Target, a Bet v I/Major latex protein domain-containing protein from Myrtales: MGLEGKLEFEVEIQSSADEFYNIWRNHMYHLPNASSDAVQSVQLHEGEWHSEDAVKLWTYTVEGKTLTVKERIEVDDANKVLIFNIIGGDLLEEFKTFKAIVKMIAKSDGRGSLAKWTLEYEKLHEGVADPTACKDLEIKLTKDTDAHIINNA

Starting design, a 64-residue minibinder: SLREEIIRMPRNLLSVFEEFLKDIEEMIKEGSDPNKVLFEIRGFSQQFKQQLKIIEEAVEKLLQ

Modelled complex:
């Protein structure tokens, strides 16, 4: 087993691809409200909020433990793709590299959308487990974001 | 350093608030649904309060 790995998963949601994408692309300050038990804050650490050179500091809870990560995003607005590059914080104590990728796909029948997630990573050593806790968190955040959009629309 | 990071926090928060206000102005000018505008305002208001608390806690660490 190599140190590089990938987890791919999909979450079906009721909100549109545009609505979900806009939250995660431009308005991540909704996440602590949408998923208050999991996300305590998303702060601007460096740069400008909407720019790709921005560094955002996440404070979040996984399995009862509060963690932080610093991320810088890459965007492809035309295809509704966001790449979250982890550049600091707790994840890098176990992973040499870590990125999360979401692509929002409108469903052809007009009923909601699909969030396609990919976690790409390199472990620091063979004793590091696959990041299933991160996968579970992304699934939860996706569903909570969807519920937040639907319930407050 | 910790002190240098704390010094940047208020400035960074003001920058996000400015971006938020620009977004709200654009939404209103474009005739966005009032419920969507309220959704954004309510989300940001809570986050702003939380970020102020994080700054307070960071400054308190300098006293310890």
């Amino acid at each position: 087993m190599g140190l590089e790995g990938k987890l791919e998963f999909e979450v079906e949601i009721q909100s549109s691809a545009d609505e979900f994408y806009n939250i995660w692309r431009n308005h991540m300050y909704h996440l602590p409200n949408a998923s208050s038990d999991a996300v305590q804050s998303v702060q601007l650490h460096e740069g400008e909020w909407h720019s790709e050179d921005a560094v955002k500091l996440w404070t979040y809870t996984v399995e009862g433990k509060t963690l932080t990560v610093k991320e810088r995003i890459e965007v492809d607005d035309a295809n509704k793709v966001l790449i979250f590059n982890i550049i600091g914080g707790d994840l890098l104590e176990e992973f040499k590299t870590f990125k999360a990728i979401v692509k929002m796909i409108a469903k052809s029948d007009g009923r909601g959308s699909l969030a396609k997630w990919t976690l790409e990573y390199e472990k620091l050593h063979e004793g590091v487990a696959d990041p299933t806790a991160c996968k579970d968190l992304e699934i939860k955040l996706t569903k909570d974001t969807d519920a937040h959009i639907i319930n407050n629309a | 350093s910790l002190r240098e990071e704390i010094i940047r926090m208020p400035r960074n928060l003001l920058s996000v608030f400015e971006e938020f206000l620009k977004d709200i102005e654009e939404m209103i000018k474009e005739g966005s649904d009032p419920n969507k505008v309220l959704f954004e305002i309510r989300g940001f208001s809570q986050q702003f309060k939380q970020q102020l608390k994080i700054i307070e806690e960071a400054v308190e660490k300098l006293l310890q």

The site spans a helical patch of the target (Tyr29, His30, Pro32 and Asn33, with His148 and Asn152 nearby), a strand from Gln40 to Glu46, and loop residues including His27, Trp49 and His50. The binder's first helix lies along target Leu44, His45 and the loops, while its second covers the helical patch and the start of the strand. All structures and binding effects here are inferred by computation, and none has been observed. Each variant changes the binder and is compared with the reference, the best design up to that point.

With p.Glu5Gly, p.Phe39Arg and p.Gln50Asn together, predicted binding is weaker. The variant cannot be placed reliably. In the reference, binder Phe39 rests against target His30, His148 and Asn152, Glu5 meets target His45, and Gln50 only grazes the strand. Trading an aromatic ring for a flexible cation may be costly, as may glycine in a helix, but the effects cannot be separated.

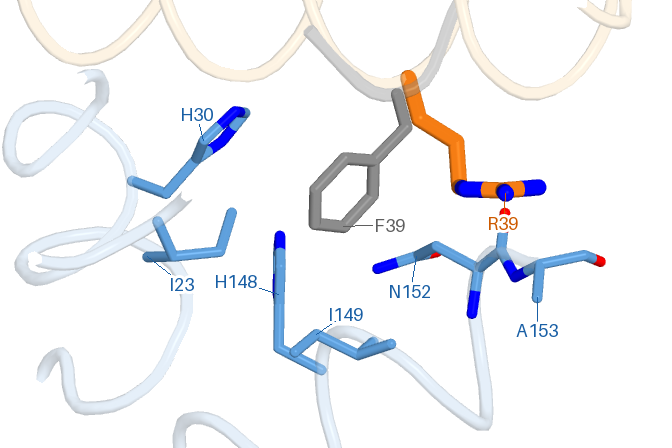
The p.Phe39Arg change, overlaid on the earlier pose near target His30, His148 and Asn152, with the old side chain gray, the new one orange and target residues blue. Dashes in these pictures mark polar contacts in a single prediction; some don't hold up in repeat predictions, and the text doesn't count them.

The change p.Gln46Asn leaves predicted binding about the same. Binder Gln46, on the second helix, only brushes target Asn33, and the shorter amide makes no lasting contact. Binder Phe39 picks up Asn33 while some packing elsewhere fades, with no net effect.

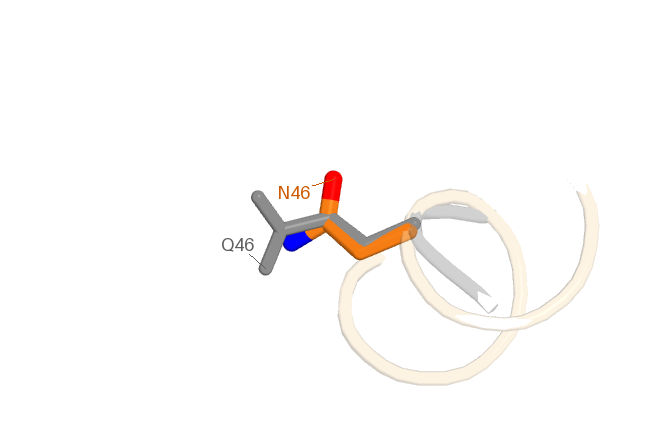
The p.Gln46Asn change, with the old binder overlaid on the new pose and no target residue close enough to draw.

At the same position, p.Gln46Leu is computed to be neutral. Leucine also fails to engage the target steadily, suggesting that the glutamine's amide contributes little here.

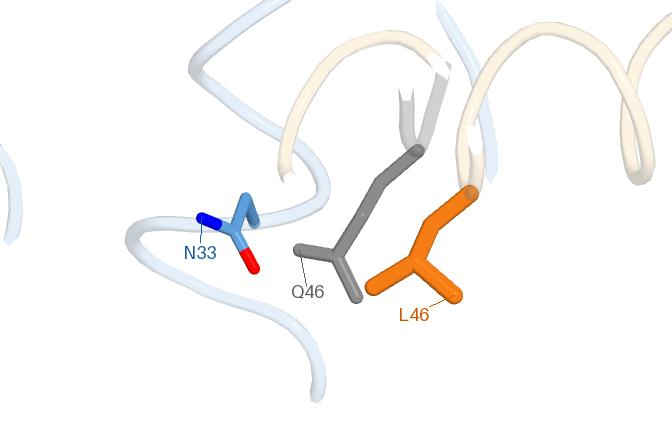
The p.Gln46Leu change beside target Asn33.

Predicted binding is essentially unchanged by p.Arg8Lys. On the first helix, Arg8 skims target His45 and Glu46, whereas lysine forms a salt bridge with Glu46. Binder Gln47 meanwhile loses its hydrogen bond to the backbone of target Val42. That loss may offset the gain, or an exposed ion pair may simply be worth little.

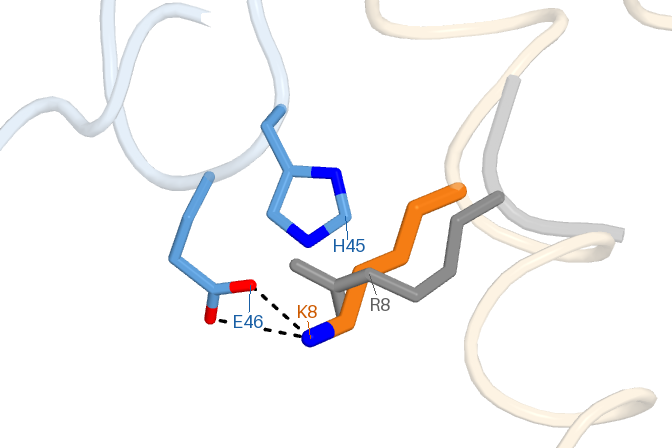
The p.Arg8Lys change beside target His45 and Glu46.

With p.Gln50Leu, predicted binding is stronger. Glutamine hardly reaches target Gln40 and Ser41, but leucine settles against Ser41. Hydrogen bonds also appear from binder Glu19 to the backbone of target Trp49 and from binder Gln51 to target Gln43. Closer seating against the strand is a plausible explanation. This variant becomes the reference.

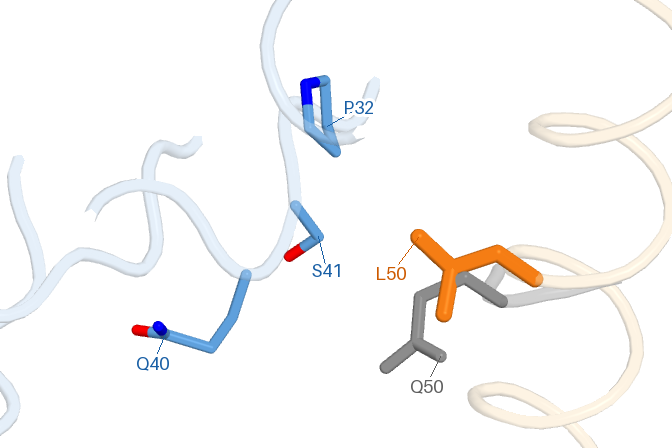
The p.Gln50Leu change among target Pro32, Gln40 and Ser41.

On this background, p.Gln46Tyr makes little difference to predicted binding. The ring extends the contact from target Asn33 to Pro32, which binder Leu50 now also touches. However, the backbone of binder Gly43 loses its hydrogen bond to Asn33, perhaps cancelling the added packing. Gln46 stays in the reference.

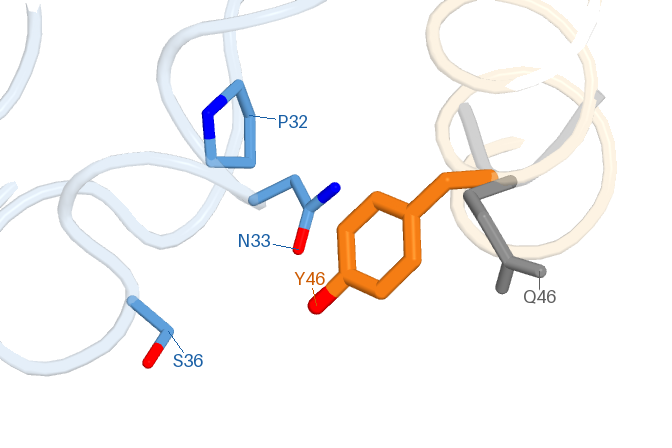
The p.Gln46Tyr change near target Pro32, Asn33 and Ser36.

The combination p.Glu19Arg, p.Glu40Asp and p.Gln51Arg is computed to be strongly unfavorable. No dependable binding arrangement emerges. In the reference, binder Glu19 lies against target Glu48, Trp49 and His50, Glu40 hydrogen-bonds to target Tyr29 and His30, and Gln51 bonds to target Val42 and Gln43. Arginine at 19 might seem a good partner for Glu48, but it cannot accept a backbone hydrogen bond as glutamate can. The shorter Asp40 and bulkier Arg51 could also be responsible.

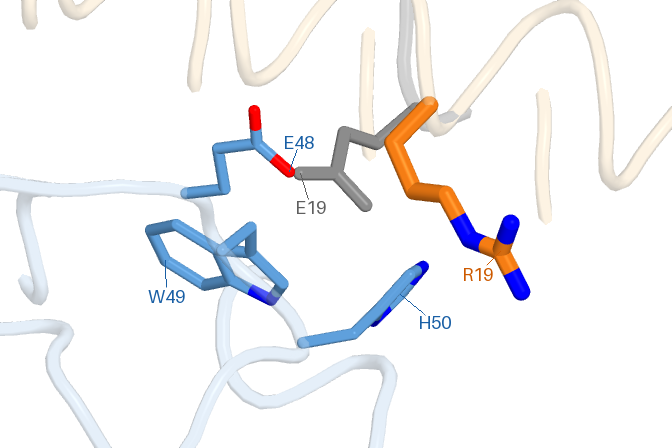
The p.Glu19Arg change beside target Glu48, Trp49 and His50.

Combining p.Arg8Lys, p.Gly43Trp and p.Leu50Gln makes predicted binding much weaker. The binder's position becomes uncertain. Lys8 was tolerated earlier, and Gln50 undoes the leucine gain. The main suspect is Trp43: binder Gly43 lies close enough for its backbone to bond to target Asn33, probably leaving little room for an indole ring.

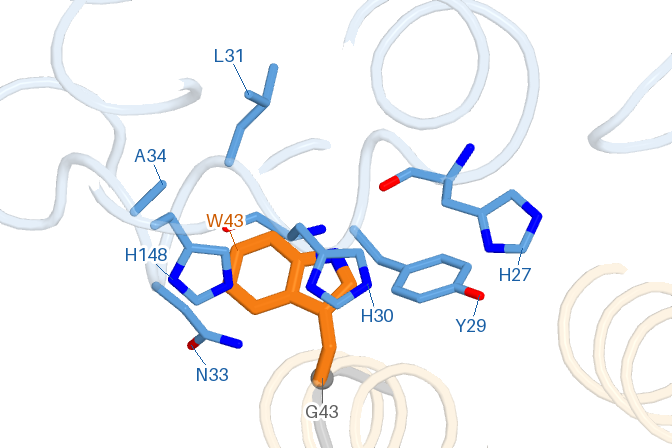
The p.Gly43Trp change, overlaid on the earlier pose near target Tyr29, His30 and Asn33.

For p.Val16Leu, p.Leu50Ser and p.Gln51Tyr together, predicted binding is also much weaker. The model finds no convincing complex. Binder Val16 sits against target Leu44 and Trp49, where leucine may be too large. Serine could give up the packing on target Ser41, and tyrosine replaces an amide that bonds to target Val42 and Gln43. Any of these might contribute.

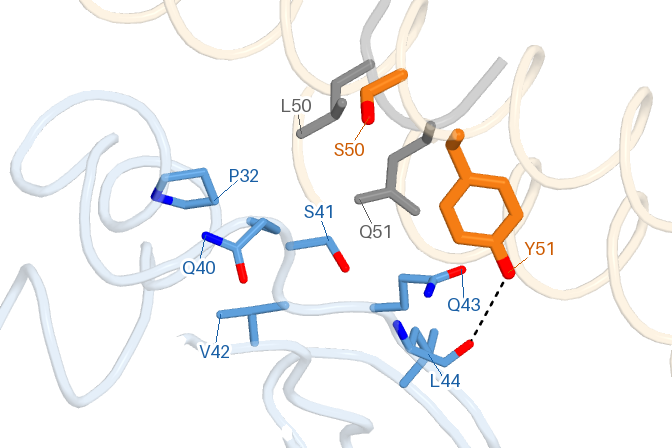
The p.Gln51Tyr and p.Leu50Ser changes along target Gln40 to Leu44.

The set p.Asn12Met, p.Asp23Asn and p.Ile54Met is computed to be unfavorable. Its placement is unresolved. Methionine cannot reproduce the hydrogen bonds from binder Asn12 to the backbone of target Leu44 and His45. Asn23 removes a negative charge beside target His27 and His50, and Met54 replaces a branched side chain resting on target Gln43. No single cause is isolated.

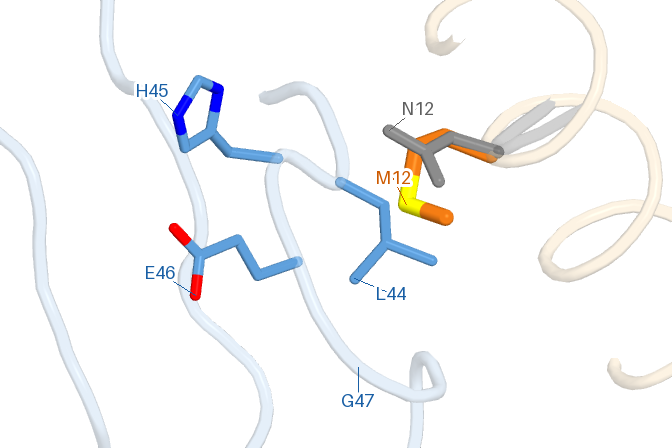
The p.Asn12Met change beside target Leu44, His45 and Glu46.

Predicted binding is stronger with p.Asp23Glu, p.Asn35Arg and p.Gln51Thr. The longer acid at 23 hydrogen-bonds to target His27 instead of His50, which binder Glu19 takes up. Thr51 keeps the bond and packing with target Gln43 but gives up the Val42 backbone. Position 35 has no persistent target contact in either form. A better match of acids to histidines may outweigh the lost bonds, which include those from binder Glu40 to target Tyr29 and binder Gly43 to target Asn33. All three changes enter the reference.

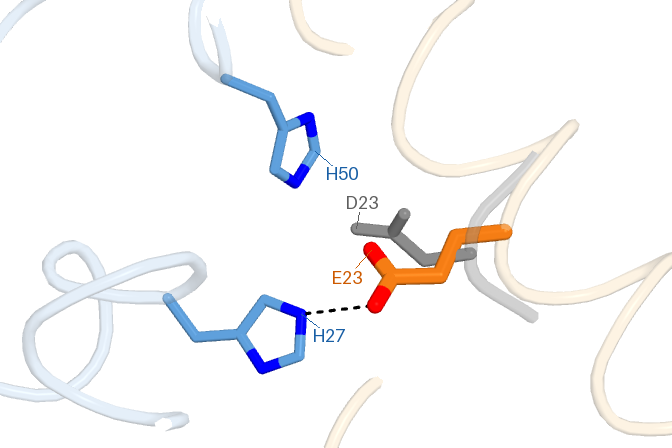
The p.Asp23Glu change near target His27 and His50.

Together, p.Arg8Lys, p.Asn12Asp and p.Glu23Asn are computed to be strongly unfavorable. The complex is no longer well defined. Binder Arg8 now bonds to target His45 in the reference, so lysine may matter more than before. Asp12 lacks the amide hydrogens that could bond to the strand's carbonyls and brings negative charge near target Glu46. Asn23 shortens and neutralizes the partner of target His27.

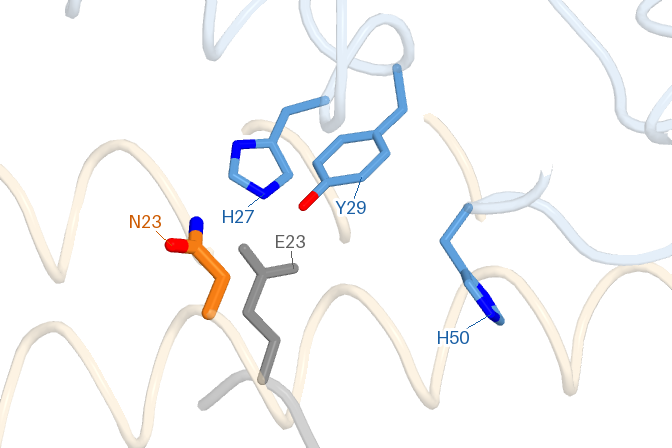
The p.Glu23Asn change near target His27, Tyr29 and His50.

When p.Gln46Tyr is applied to the current reference, predicted binding is stronger. As before, tyrosine covers target Pro32 as well as Asn33, and aromatic rings often pack well on proline. This time the bond from binder Gly43 to Asn33 is already absent, so the extra packing may come without that cost. Tyr46 is carried forward.

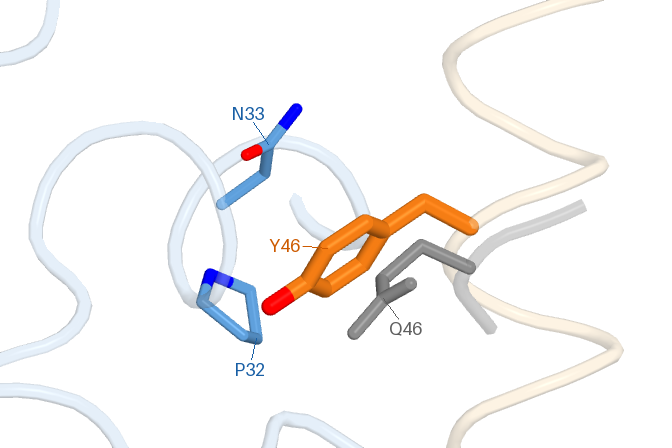
The p.Gln46Tyr change beside target Pro32 and Asn33.

With p.Asn12Gln, p.Phe39Ala and p.Glu40Asp, predicted binding is far weaker. No trustworthy pose is found. Alanine removes the ring that lies against target Ile23, His30, His148 and Asn152. Asp40 may fall short of target His27 and His30, while Gln12 may overshoot the strand backbone. Losing the ring is a likely cause, though it is not tested alone.

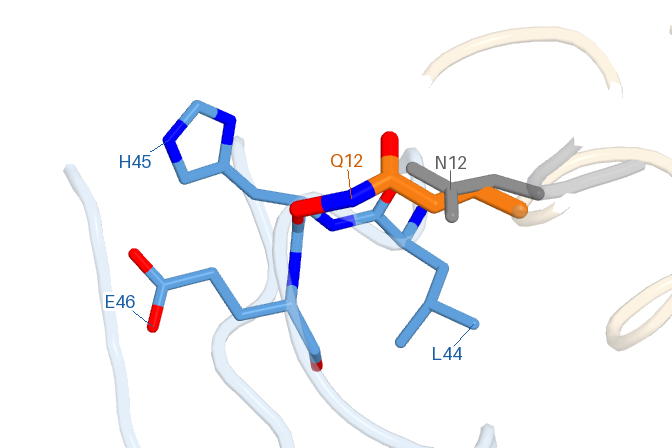
The p.Asn12Gln change beside target Leu44, His45 and Glu46.

The changes p.Val16Ala, p.Gln47Asn and p.Leu50Asn are computed to be favorable. Ala16 keeps contact with target Leu44 but leaves Trp49. Asn47 retains the contacts with target Tyr29 and the Val42 backbone, and adds Pro32. Asn50 exchanges leucine's packing for a hydrogen bond to the backbone of target Gln40. Binder Arg8 and Asn12 engage target His45 more fully and binder Phe20 meets target Tyr29, although binder Thr51 loses its bond to target Gln43. Smaller side chains may let the helices sit closer. The whole set enters the reference, including an Asn50 that was unfavorable in different company.

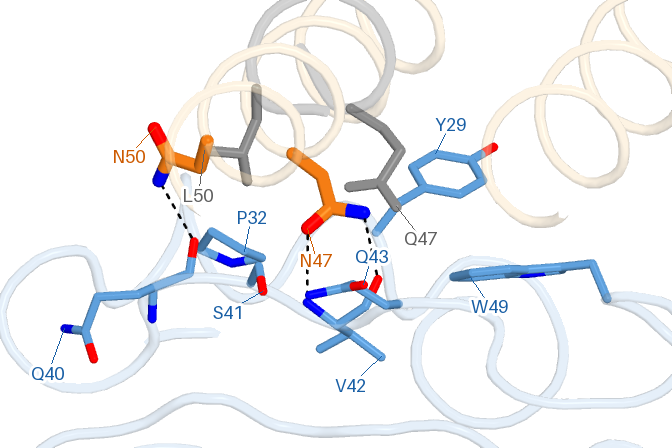
The p.Gln47Asn and p.Leu50Asn changes near target Tyr29, Pro32, Gln40 and Val42.

Predicted binding holds steady with p.Pro10Val. Neither residue at this first-helix position engages the target. Binder Thr51 gains a hydrogen bond to target Ser41 while binder Arg8 loses one to target His45, and removing the proline brings no evident benefit.

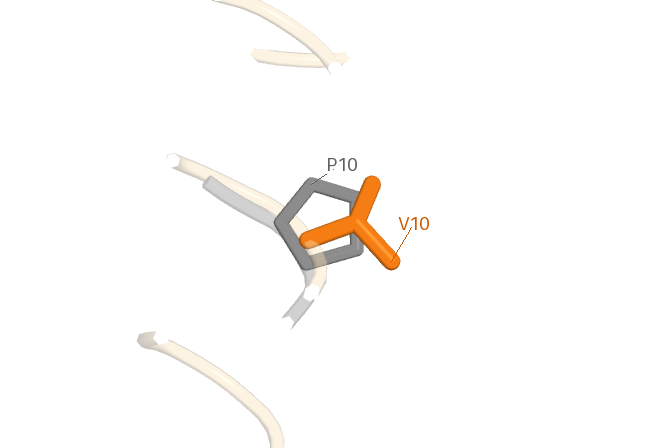
The p.Pro10Val change, with no target residue close enough to draw.

The combination p.Arg8Ile, p.Met9Gln and p.Pro10Val is computed to be neutral. Isoleucine gives up arginine's hydrogen bonds to target His45, position 9 still only brushes target Gln43, and Val10 makes no steady contact. Binder Thr51 again bonds to target Ser41. The Arg8 bonds appear dispensable in this setting.

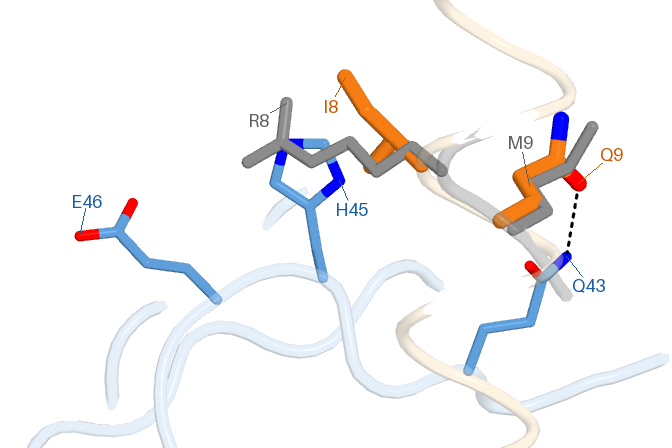
The p.Arg8Ile and p.Met9Gln changes near target Gln43, His45 and Glu46.

With p.Asn12Gly, predicted binding is about the same. The hydrogen bonds to the backbone of target Leu44 and His45 disappear, and only packing of binder Met9 on target Gln43 is gained. The contacts do not explain this tolerance. It cautions against blaming the earlier variants at position 12 on lost hydrogen bonds alone.

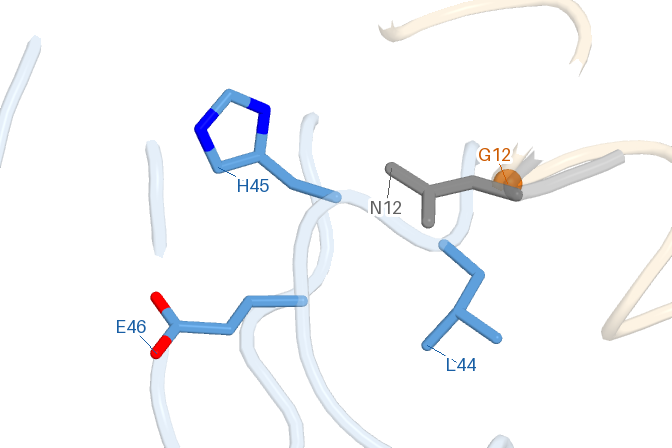
The p.Asn12Gly change beside target Leu44, His45 and Glu46.

For p.Arg8Asn, p.Glu23Asn and p.Arg42Asn, predicted binding is weaker. Asn8 loses target His45, and position 42 remains only marginally in touch with target Asn33. Asn23 gives up glutamate's hydrogen bonds to target His27 and His50, and binder Glu40 also loses its bond to His27. A new salt bridge from binder Glu5 to target Lys70 does not make up the difference. Since Arg8 was replaceable earlier, the loss at 23 is the likeliest explanation.

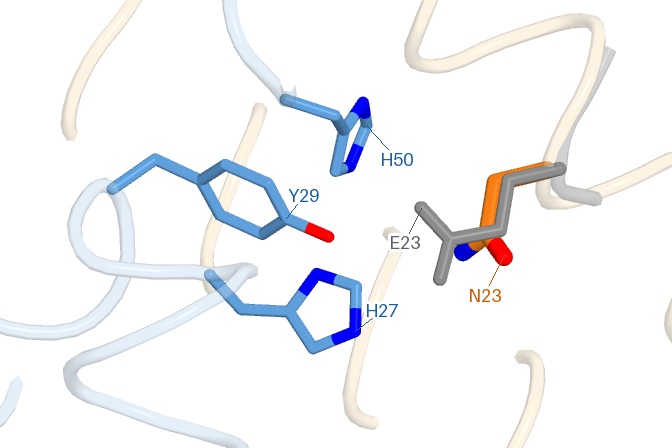
The p.Glu23Asn change near target His27, Tyr29 and His50.

The best design carries p.Val16Ala, p.Asp23Glu, p.Asn35Arg, p.Gln46Tyr, p.Gln47Asn, p.Gln50Asn and p.Gln51Thr. Its predicted binding is far stronger than that of the starting design, and its interface is modelled with confidence.

Final sequence: SLREEIIRMPRNLLSAFEEFLKEIEEMIKEGSDPRKVLFEIRGFSYNFKNTLKIIEEAVEKLLQ

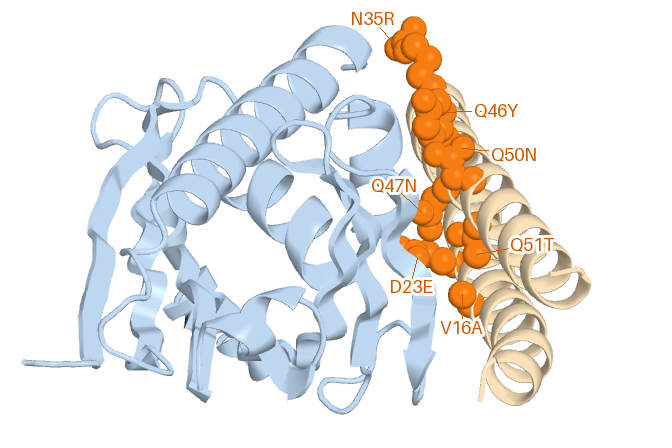
The whole final complex, with the target pale blue, the binder pale orange and side chains that differ from the start as orange spheres.

For this target, the predictions favor aromatic side chains over the helical patch: binder Phe39 against target Ile23, His30, His148 and Asn152, Phe20 and Phe44 against target Tyr29, and Tyr46 over target Pro32 and Asn33. The tyrosine's benefit depends on its background, and Phe20 and Phe44 are never varied. They also favor glutamates at binder positions 19, 23 and 40, long enough to hydrogen-bond around target His27, Tyr29, His30, Trp49 and His50.

Along the strand, compact residues are preferred, with binder Asn47 and Asn50 bonding to the backbone of target Val42 and Gln40, Thr51 against target Gln43, and Ala16 against target Leu44. Leucine at 50 offers a packing alternative in the earlier designs. Binder Arg8 and Asn12 bond to target His45 but tolerate some replacements, as do positions 9 and 10.

The predictions disfavor variants that remove the ring at 39, reverse the charge at 19, put asparagine at 23 or aspartate at 40, or add bulk at 12, 16, 43 or 51. Each of these comes with other changes, so they are patterns to avoid whose individual costs remain uncertain.